Biochemist: The target is a type II toxin-antitoxin system RelE/ParE family toxin from Jiella: MKRIVWETKALREFDEALSYLAARNEQAALALEKRISDAIALLARNSIGRPTRSAGVRQKLVLRTSYCVHYRIVGSDLVVLDVRHQRRKDPVEGS

The starting nanobody, numbered sequentially, is: QVQLAETGGGLVQPGGARTLSCAASESIDRIYAMGWYRQAPGKPRELVAEIRVSGRTKYGDSLKGRFTISRDNAANTVNLQMNNLAPEDTALYYCNALKLPWAPPENYWGQGTQVTVSS

Backbone model:
Amino acid sequence: MKRIVWETKALREFDEALSYLAARNEQAALALEKRISDAIALLARNSIGRPTRSAGVRQKLVLRTSYCVHYRIVGSDLVVLDVRHQRRKDPVEGS
Amino acid sequence: QVQLAETGGGLVQPGGARTLSCAASESIDRIYAMGWYRQAPGKPRELVAEIRVSGRTKYGDSLKGRFTISRDNAANTVNLQMNNLAPEDTALYYCNALKLPWAPPENYWGQGTQVTVSS
């Protein structure tokens, strides 16, 4: 199982997204947090994300959410690069 | 392993002010949330203040706006400014670092620093 490492920007942006959602629906924010954390834990055991246009960057759409995790494997680390809400016209693959 | 060192505790007169500081062994920019908790004898540990890496803060309900948490990136510390202290603020104050809130959570505590508002 790889060690999970978050880039500072990714951690900050996801905290902002969770805070925004919690202000409107705390139950939904808790569910999102759990789904994202579970997805990242599974990726740390087995990197099942898809490749992207950026070399070494992989992506995983998190089931039952509109969020996609971008990450990179660096030795024994799974590095979370961002966790973003996917808009219809702005897919995470190209961002 | 994040190591936390609290400073700034001690004896203070009622109405006085005091700043607690928590130095972290890793860059605080890589720690999801840091904060202060306190525990008075015979009472459960309670949240005093938390500051997230985004800069967002949260305060315990019992503080009546007398406490302010801030980050000092140059010193790599998280500071708690306590104003208008009263005997009910007497407690052991703990620094906490939640480096990763998710899978698996990485949560670290300092030894605590005693703040005593004189009787």

Structural biologist: Every structure and effect on binding discussed here is computed, not measured.

Biochemist: Is the interaction likely to be reinforced by the nanobody replacements Tyr32→Asn in CDR1, with Val53→Thr and Arg56→Tyr in CDR2?

Structural biologist: No, likely undermined. Neither sequence docks convincingly, so contacts cannot explain why.

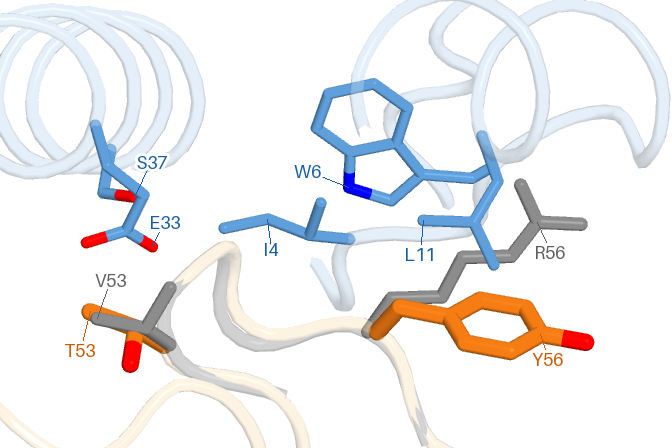
Arg56→Tyr and Val53→Thr near target Trp6, Leu11 and Glu33, with the old binder overlaid on the new pose: old side chains gray, new orange, target residues blue. Throughout, dashed lines are the polar contacts of just the one model drawn; the text follows the consensus of the predictions, so the two can differ.

Biochemist: Returning to the start, evaluate Tyr32→Met with Val53→Leu.

Structural biologist: No discernible effect on predicted affinity. The pose remains uncertain, so the starting sequence stays.

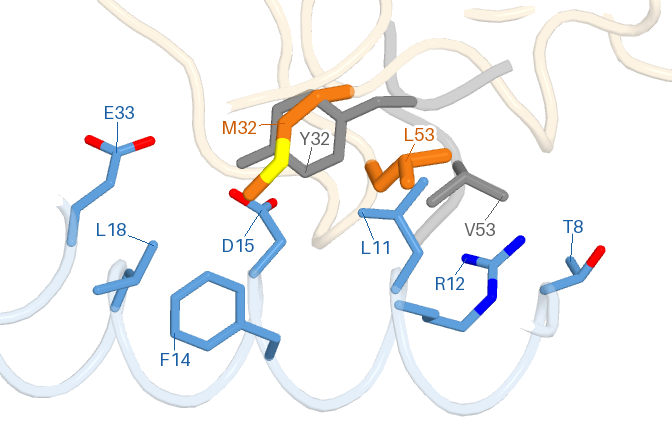
Tyr32→Met and Val53→Leu near target Leu11, Phe14 and Asp15.

Biochemist: Do Arg52→Lys and Ser54→Ala in CDR2, with Trp102→Phe in CDR3, reduce affinity?

Structural biologist: No, they raise predicted affinity greatly, and a credible pose emerges. Lys52 lies against target Asp15 and forms a salt bridge with Glu33. Ala54 touches target Asp15 and Glu16, its backbone hydrogen-bonding to Asp15, while Phe102 meets target Glu33, Lys34 and Ser37. The credit cannot be divided, and all three enter the parent sequence.

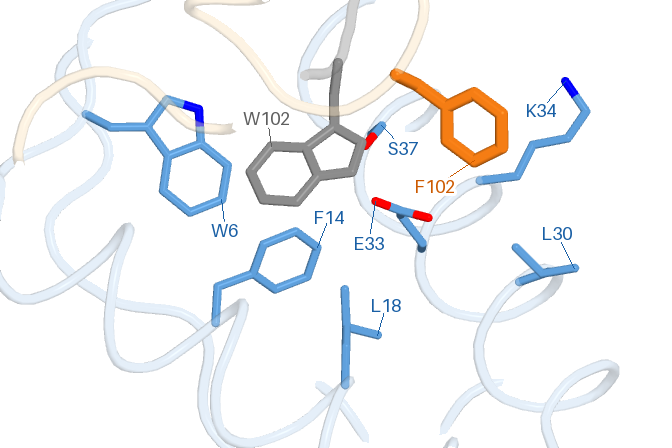
Trp102→Phe near target Glu33, Lys34 and Ser37.

Biochemist: Binder Arg30 grazes target Thr8 and Leu11, Ala54 sits on Asp15 and Glu16, and Arg56 pairs with Asp15 while touching Leu18 and Ser19. Are Arg30→Asn, Ala54→Ile and Arg56→Phe likely to reinforce binding?

Structural biologist: No, likely undermined severely, with no reliable pose left. Losing the salt bridge or crowding position 54 could be responsible.

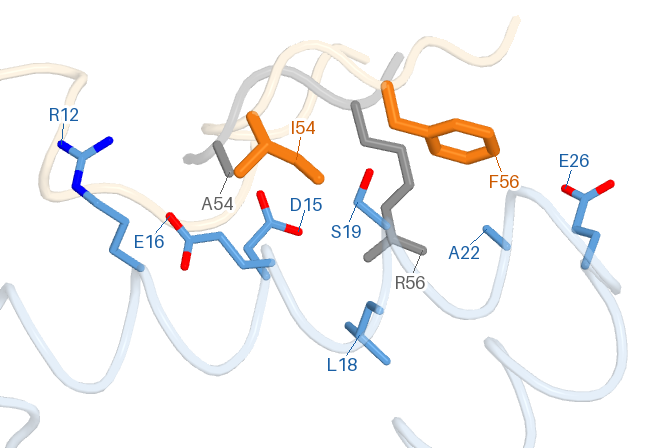
Ala54→Ile and Arg56→Phe near target Asp15, Glu16 and Ser19.

Biochemist: Evaluate Gly55→Asn, Arg56→Gly and Phe102→Tyr. Gly55 skims target Asp15, Arg56's partner, and Phe102 rests on target Glu33, Lys34 and Ser37.

Structural biologist: Predicted affinity decreases sharply. Tyr102 keeps those neighbors, but Asn55 and Gly56 find no stable partner, and binder Tyr32 stops packing on target Glu33. That points tentatively to CDR2.

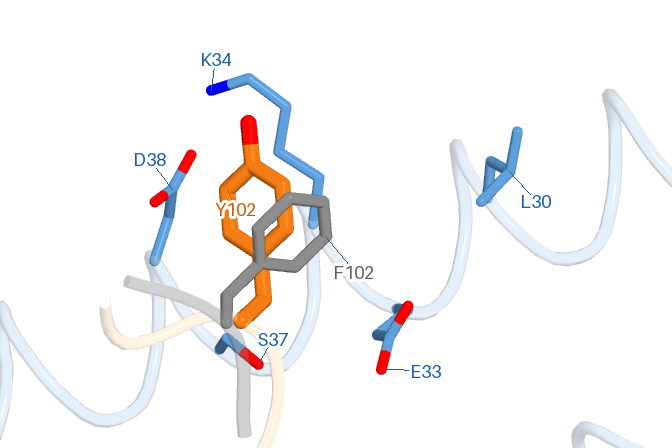
Phe102→Tyr near target Glu33, Lys34 and Ser37.

Biochemist: In CDR3, Pro101 lies against target Trp6, Leu11 and Phe14. Does Pro101→Asn reduce affinity?

Structural biologist: No, it raises predicted affinity and joins the parent sequence. Asn101 makes a backbone-to-backbone hydrogen bond with target Ile4. Binder Leu100 leaves Ile4, packs on target Phe14 and gains a backbone hydrogen bond to Trp6; binder Ala103 reaches target Ala41, while Phe102 leaves Ser37. Proline restricts the backbone and lacks an amide hydrogen, so removing it probably lets the loop settle along the target's strand.

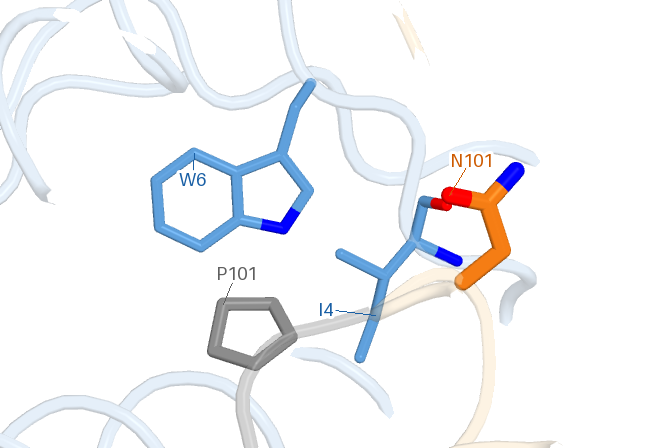
Pro101→Asn near target Ile4 and Trp6, with the old binder overlaid on the new pose.

Biochemist: Phe102 now only brushes target Ile4, as Arg30 does Thr8 and Leu11. Are Arg30→Asn and Phe102→Gly likely to reinforce binding?

Structural biologist: Yes, likely reinforced, and both enter the parent sequence. Asn30 hydrogen-bonds to target Thr8, while Gly102 stays marginal. The new bond or a freer loop might help; the pairing leaves that open.

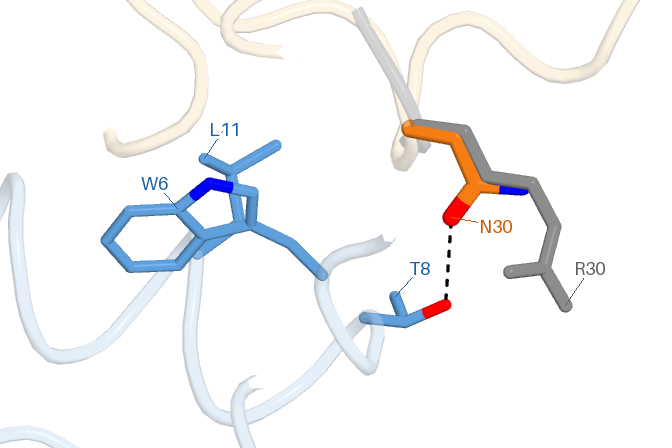
Arg30→Asn near target Trp6, Thr8 and Leu11.

Biochemist: Evaluate Asn30→Val, Arg56→Tyr and Leu100→Ile. Asn30 bonds to target Thr8, Arg56 to Asp15 and Ser19, and Leu100 covers target Trp6 and Phe14.

Structural biologist: Predicted affinity decreases steeply. Val30 hardly reaches its partner, Tyr56 merely rests on target Glu16 and Ser19, and Ile100 still packs but loses the backbone bond to Trp6. Binder Tyr32 also releases target Glu33. Packing seems a poor substitute for these polar links.

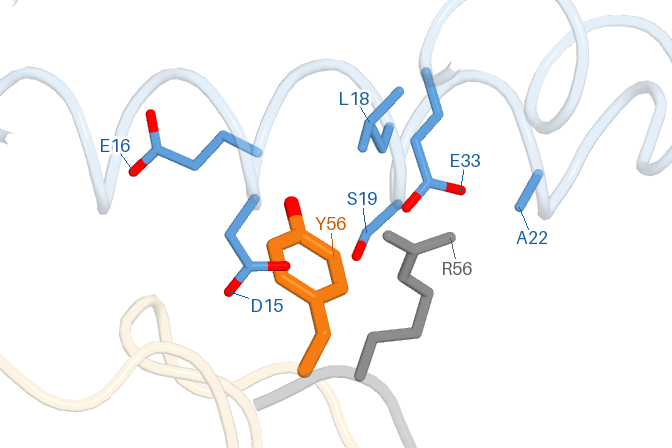
Arg56→Tyr near target Asp15, Glu16 and Ser19.

Biochemist: Does Asn30→Leu alone, giving up the bond to target Thr8, reduce affinity?

Structural biologist: No, it leaves predicted affinity about as is, and the parent sequence keeps Asn30. Leu30 and binder Asp29 both lean on Thr8, so that hydrogen bond appears replaceable.

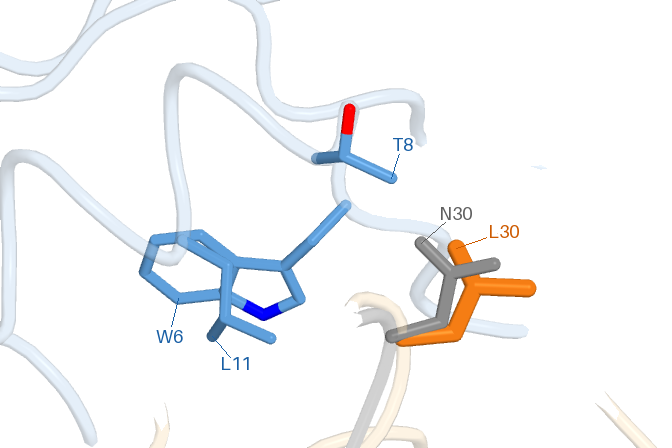
Asn30→Leu near target Trp6, Thr8 and Leu11.

Biochemist: Are Ala54→Val, Leu100→Ala and Asn101→Val likely to reinforce binding? Ala54 contacts target Asp15 and Glu16, Leu100 contacts Trp6 and Phe14, and Asn101 now just grazes Arg3 and Ile4.

Structural biologist: No, likely undermined badly. Val54 adds contact with target Arg12. Ala100 nearly disengages, Val101 takes over Trp6 and Phe14, and binder Tyr32 loses Phe14. Despite new contacts, the rearranged loop may fit less well.

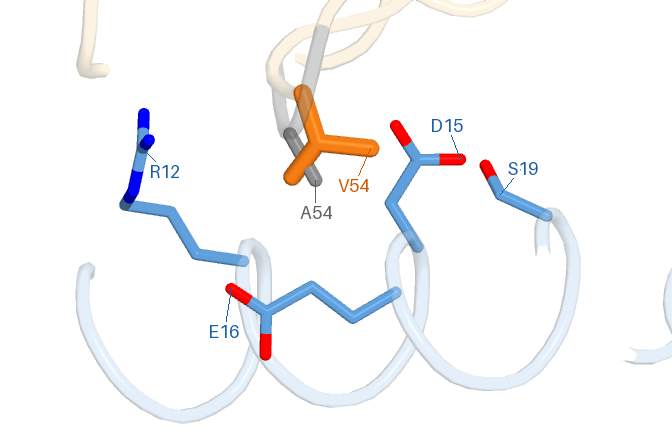
Ala54→Val near target Arg12, Asp15 and Glu16.

Biochemist: Evaluate Ile31→Val with Arg56→Pro. Ile31 lightly touches target Leu11; Arg56 holds Asp15, Leu18 and Ser19.

Structural biologist: Predicted affinity decreases greatly. Val31 keeps the light touch, but Pro56 scarcely reaches Asp15 or Ser19. The lost salt bridge and hydrogen bond are the likelier cause.

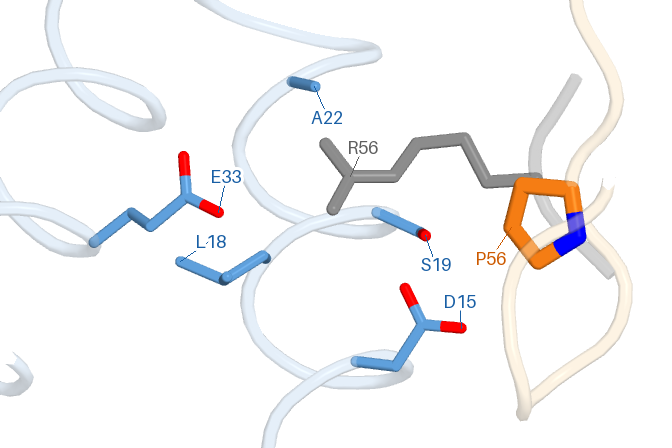
Arg56→Pro near target Asp15, Leu18 and Ser19.

Biochemist: Gly102 only skims target Ile4. Does Gly102→Asn reduce affinity?

Structural biologist: Yes, it is predicted to. Asn102 skims Ile4 too, so contacts offer no explanation. Perhaps this loop shape benefits from glycine's backbone freedom.

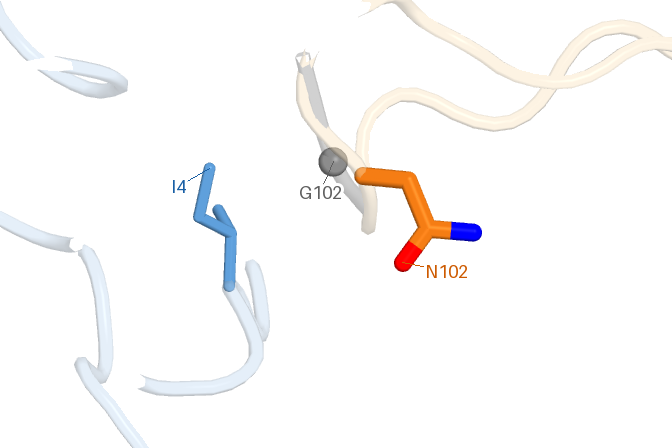
Gly102→Asn near target Ile4.

Biochemist: Are Lys52→Arg, Ala54→Gly and Gly102→Phe likely to reinforce binding? Lys52 touches target Asp15, Ala54 touches Asp15 and Glu16, and Gly102 grazes Ile4.

Structural biologist: No, likely undermined heavily, although Arg52 gains a salt bridge with target Glu33. Gly54 keeps its backbone bond but loses its packing, Phe102 adds little contact, and binder Arg56 leaves target Leu18. The missing methyl at 54 or the bulk at 102 may outweigh the new charge pair.

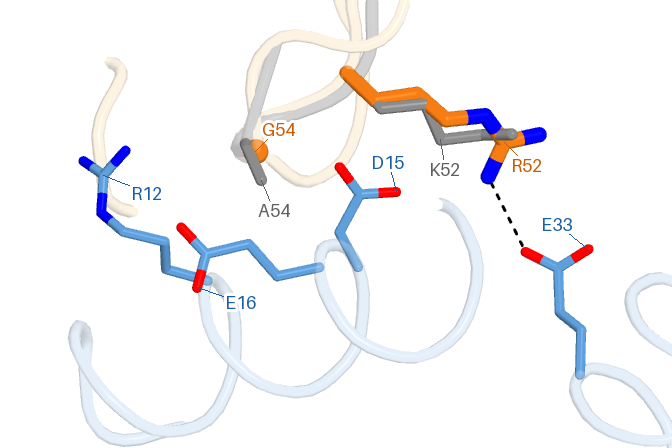
Ala54→Gly and Lys52→Arg near target Asp15, Glu16 and Glu33.

Biochemist: Evaluate Tyr32→Glu. The tyrosine packs against target Leu11, Phe14, Asp15 and Glu33, and hydrogen-bonds to Glu33.

Structural biologist: Predicted affinity decreases. Glu32 retains packing only with Asp15 and puts a negative charge beside both acidic residues. Repulsion and the loss of the ring probably both contribute.

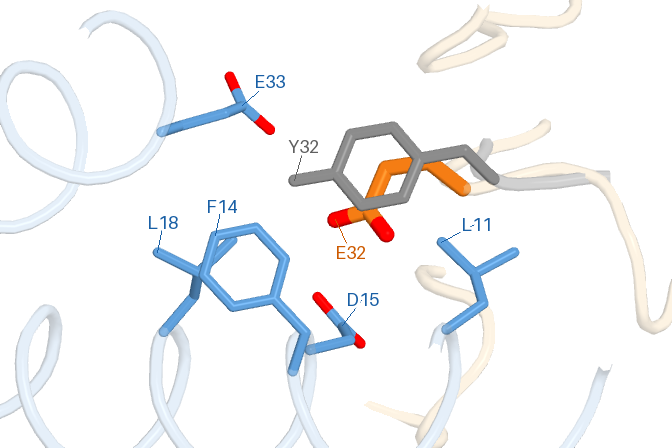
Tyr32→Glu near target Leu11, Phe14, Asp15 and Glu33.

Biochemist: Binder Lys52, Ala54 and Arg56 all meet target Asp15. Do Lys52→Gly, Ala54→Lys and Arg56→Lys reduce affinity?

Structural biologist: Yes, predicted affinity falls drastically, and the pose becomes unreliable. The loop's net charge is unchanged, suggesting that side-chain shape and placement matter as well.

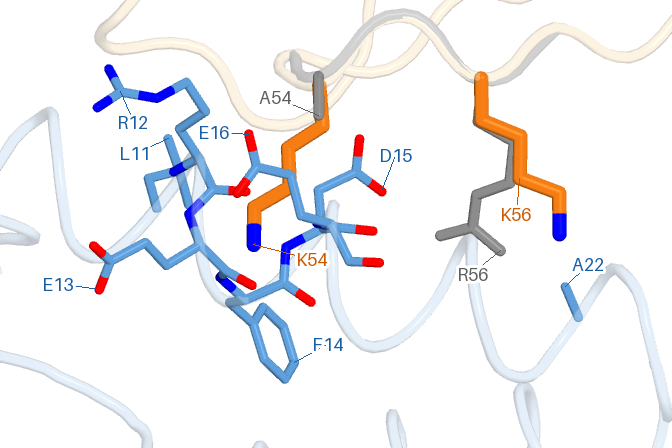
Ala54→Lys and Arg56→Lys near target Arg12, Asp15 and Glu16, with the variant overlaid on the earlier pose.

Biochemist: Leu100 packs on target Trp6 and Phe14, with a backbone bond to Trp6. Is Leu100→Gly likely to reinforce binding?

Structural biologist: No, likely undermined severely. Gly100 loses the packing and the bond, and a new hydrogen bond from binder Asn101 to target Ser37 does not compensate. Leucine apparently anchors CDR3 on this aromatic patch.

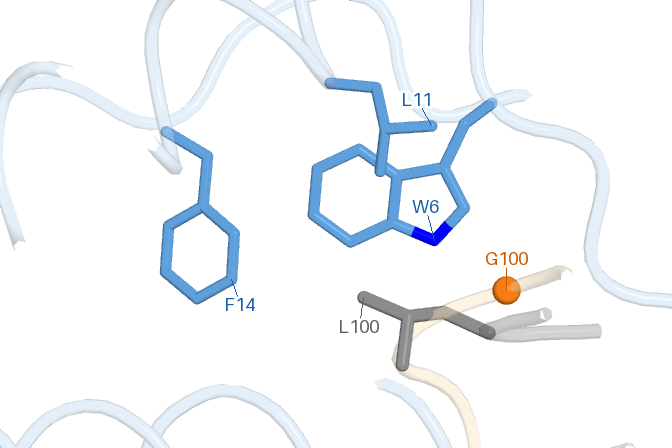
Leu100→Gly near target Trp6, Leu11 and Phe14.

Biochemist: Evaluate Ile31→Val with Leu100→Val, where Ile31 brushes target Leu11 and Leu100 spans Trp6 and Phe14.

Structural biologist: Predicted affinity decreases sharply. Val31 loses contact. Val100 touches target Trp6 and Leu11 but misses Phe14, and the backbone bond goes, though binder Asn101 now bonds to Trp6. Like isoleucine, valine branches close to the backbone, which may suit this site poorly.

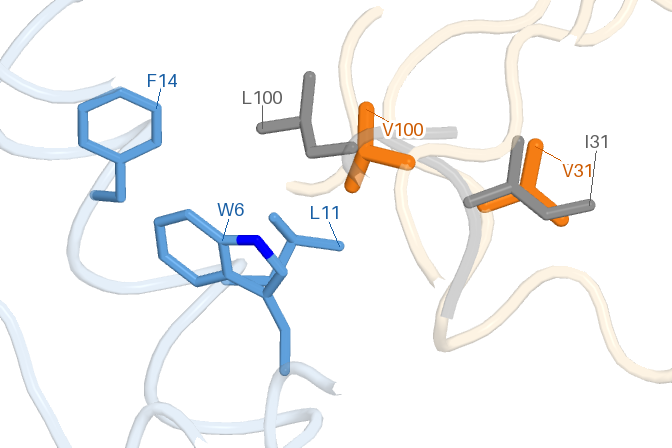
Leu100→Val and Ile31→Val near target Trp6, Leu11 and Phe14.

Biochemist: Do Lys52→Arg, Val53→Trp and Arg56→His reduce affinity? All three old residues contact target Asp15, and Val53 also packs on Leu11.

Structural biologist: Yes, predicted affinity drops greatly, leaving no trustworthy pose. Tryptophan may be too bulky, and histidine, shorter and mostly neutral, is unlikely to reproduce arginine's salt bridge.

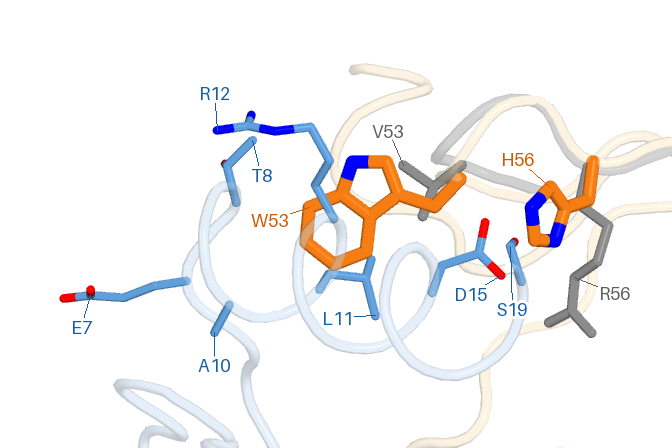
Arg56→His and Val53→Trp near target Leu11, Asp15 and Ser19, with the variant overlaid on the earlier pose.

Biochemist: Are Lys52→His and Ala54→Ile likely to reinforce binding? Both old residues lie against target Asp15, and Ala54 also against Glu16.

Structural biologist: No, likely undermined substantially. His52 hydrogen-bonds to Asp15 and Ile54 reaches target Arg12, but binder Tyr32 shifts toward target Leu18, losing Phe14 and Glu33. The altered CDR2 may displace the neighboring loop.

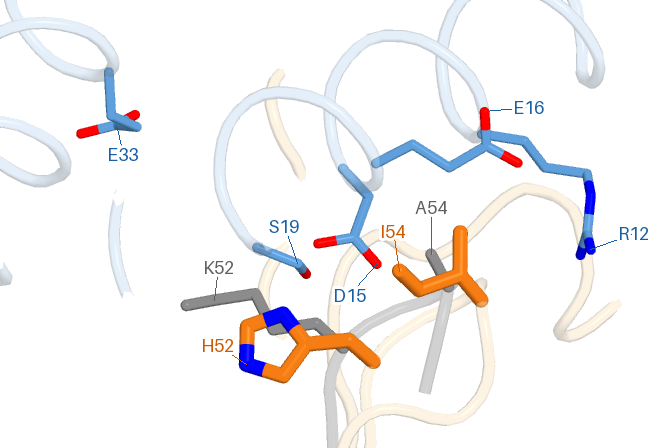
Ala54→Ile and Lys52→His near target Arg12, Asp15 and Glu33.

Biochemist: Which design comes out best overall?

Structural biologist: The one carrying Arg30→Asn, Arg52→Lys, Ser54→Ala, Pro101→Asn and Trp102→Gly. Its modelled interface is confident, and it is predicted to bind far better than the start: QVQLAETGGGLVQPGGARTLSCAASESIDNIYAMGWYRQAPGKPRELVAEIKVAGRTKYGDSLKGRFTISRDNAANTVNLQMNNLAPEDTALYYCNALKLNGAPPENYWGQGTQVTVSS

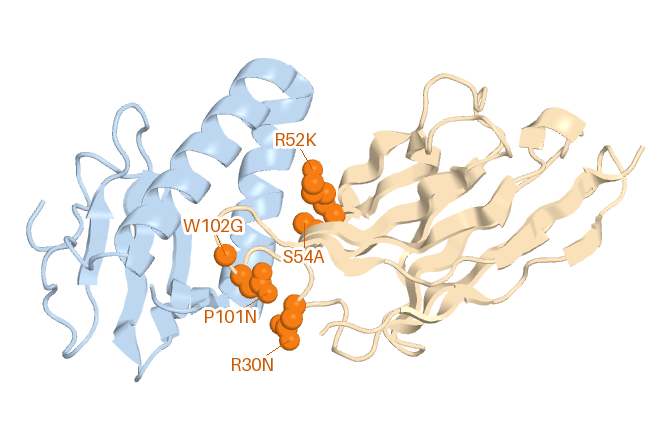
The final complex, with the target pale blue, the binder pale orange and side chains that differ from the start as orange spheres.

Biochemist: What does this target want from a binder?

Structural biologist: The predictions favor leucine at binder position 100, covering target Trp6 and Phe14, followed by a flexible stretch with Asn101 and Gly102, and Ala103 against target Ala41. They favor tyrosine at binder position 32, whose ring packs on target Leu11 and Phe14 while its hydroxyl bonds to Glu33. Around target Asp15 they favor Lys52, a compact Val53, a small Ala54 and the long, positive Arg56, although CDR2 is only ever changed in combination with other replacements. Position 30 accepts asparagine or leucine.

They disfavor an acidic residue at 32, proline at 101, shrinking Leu100, enlarging Ala54 or Gly102, and giving up Arg56. New contacts are no assurance of a predicted gain, especially when existing ones are displaced.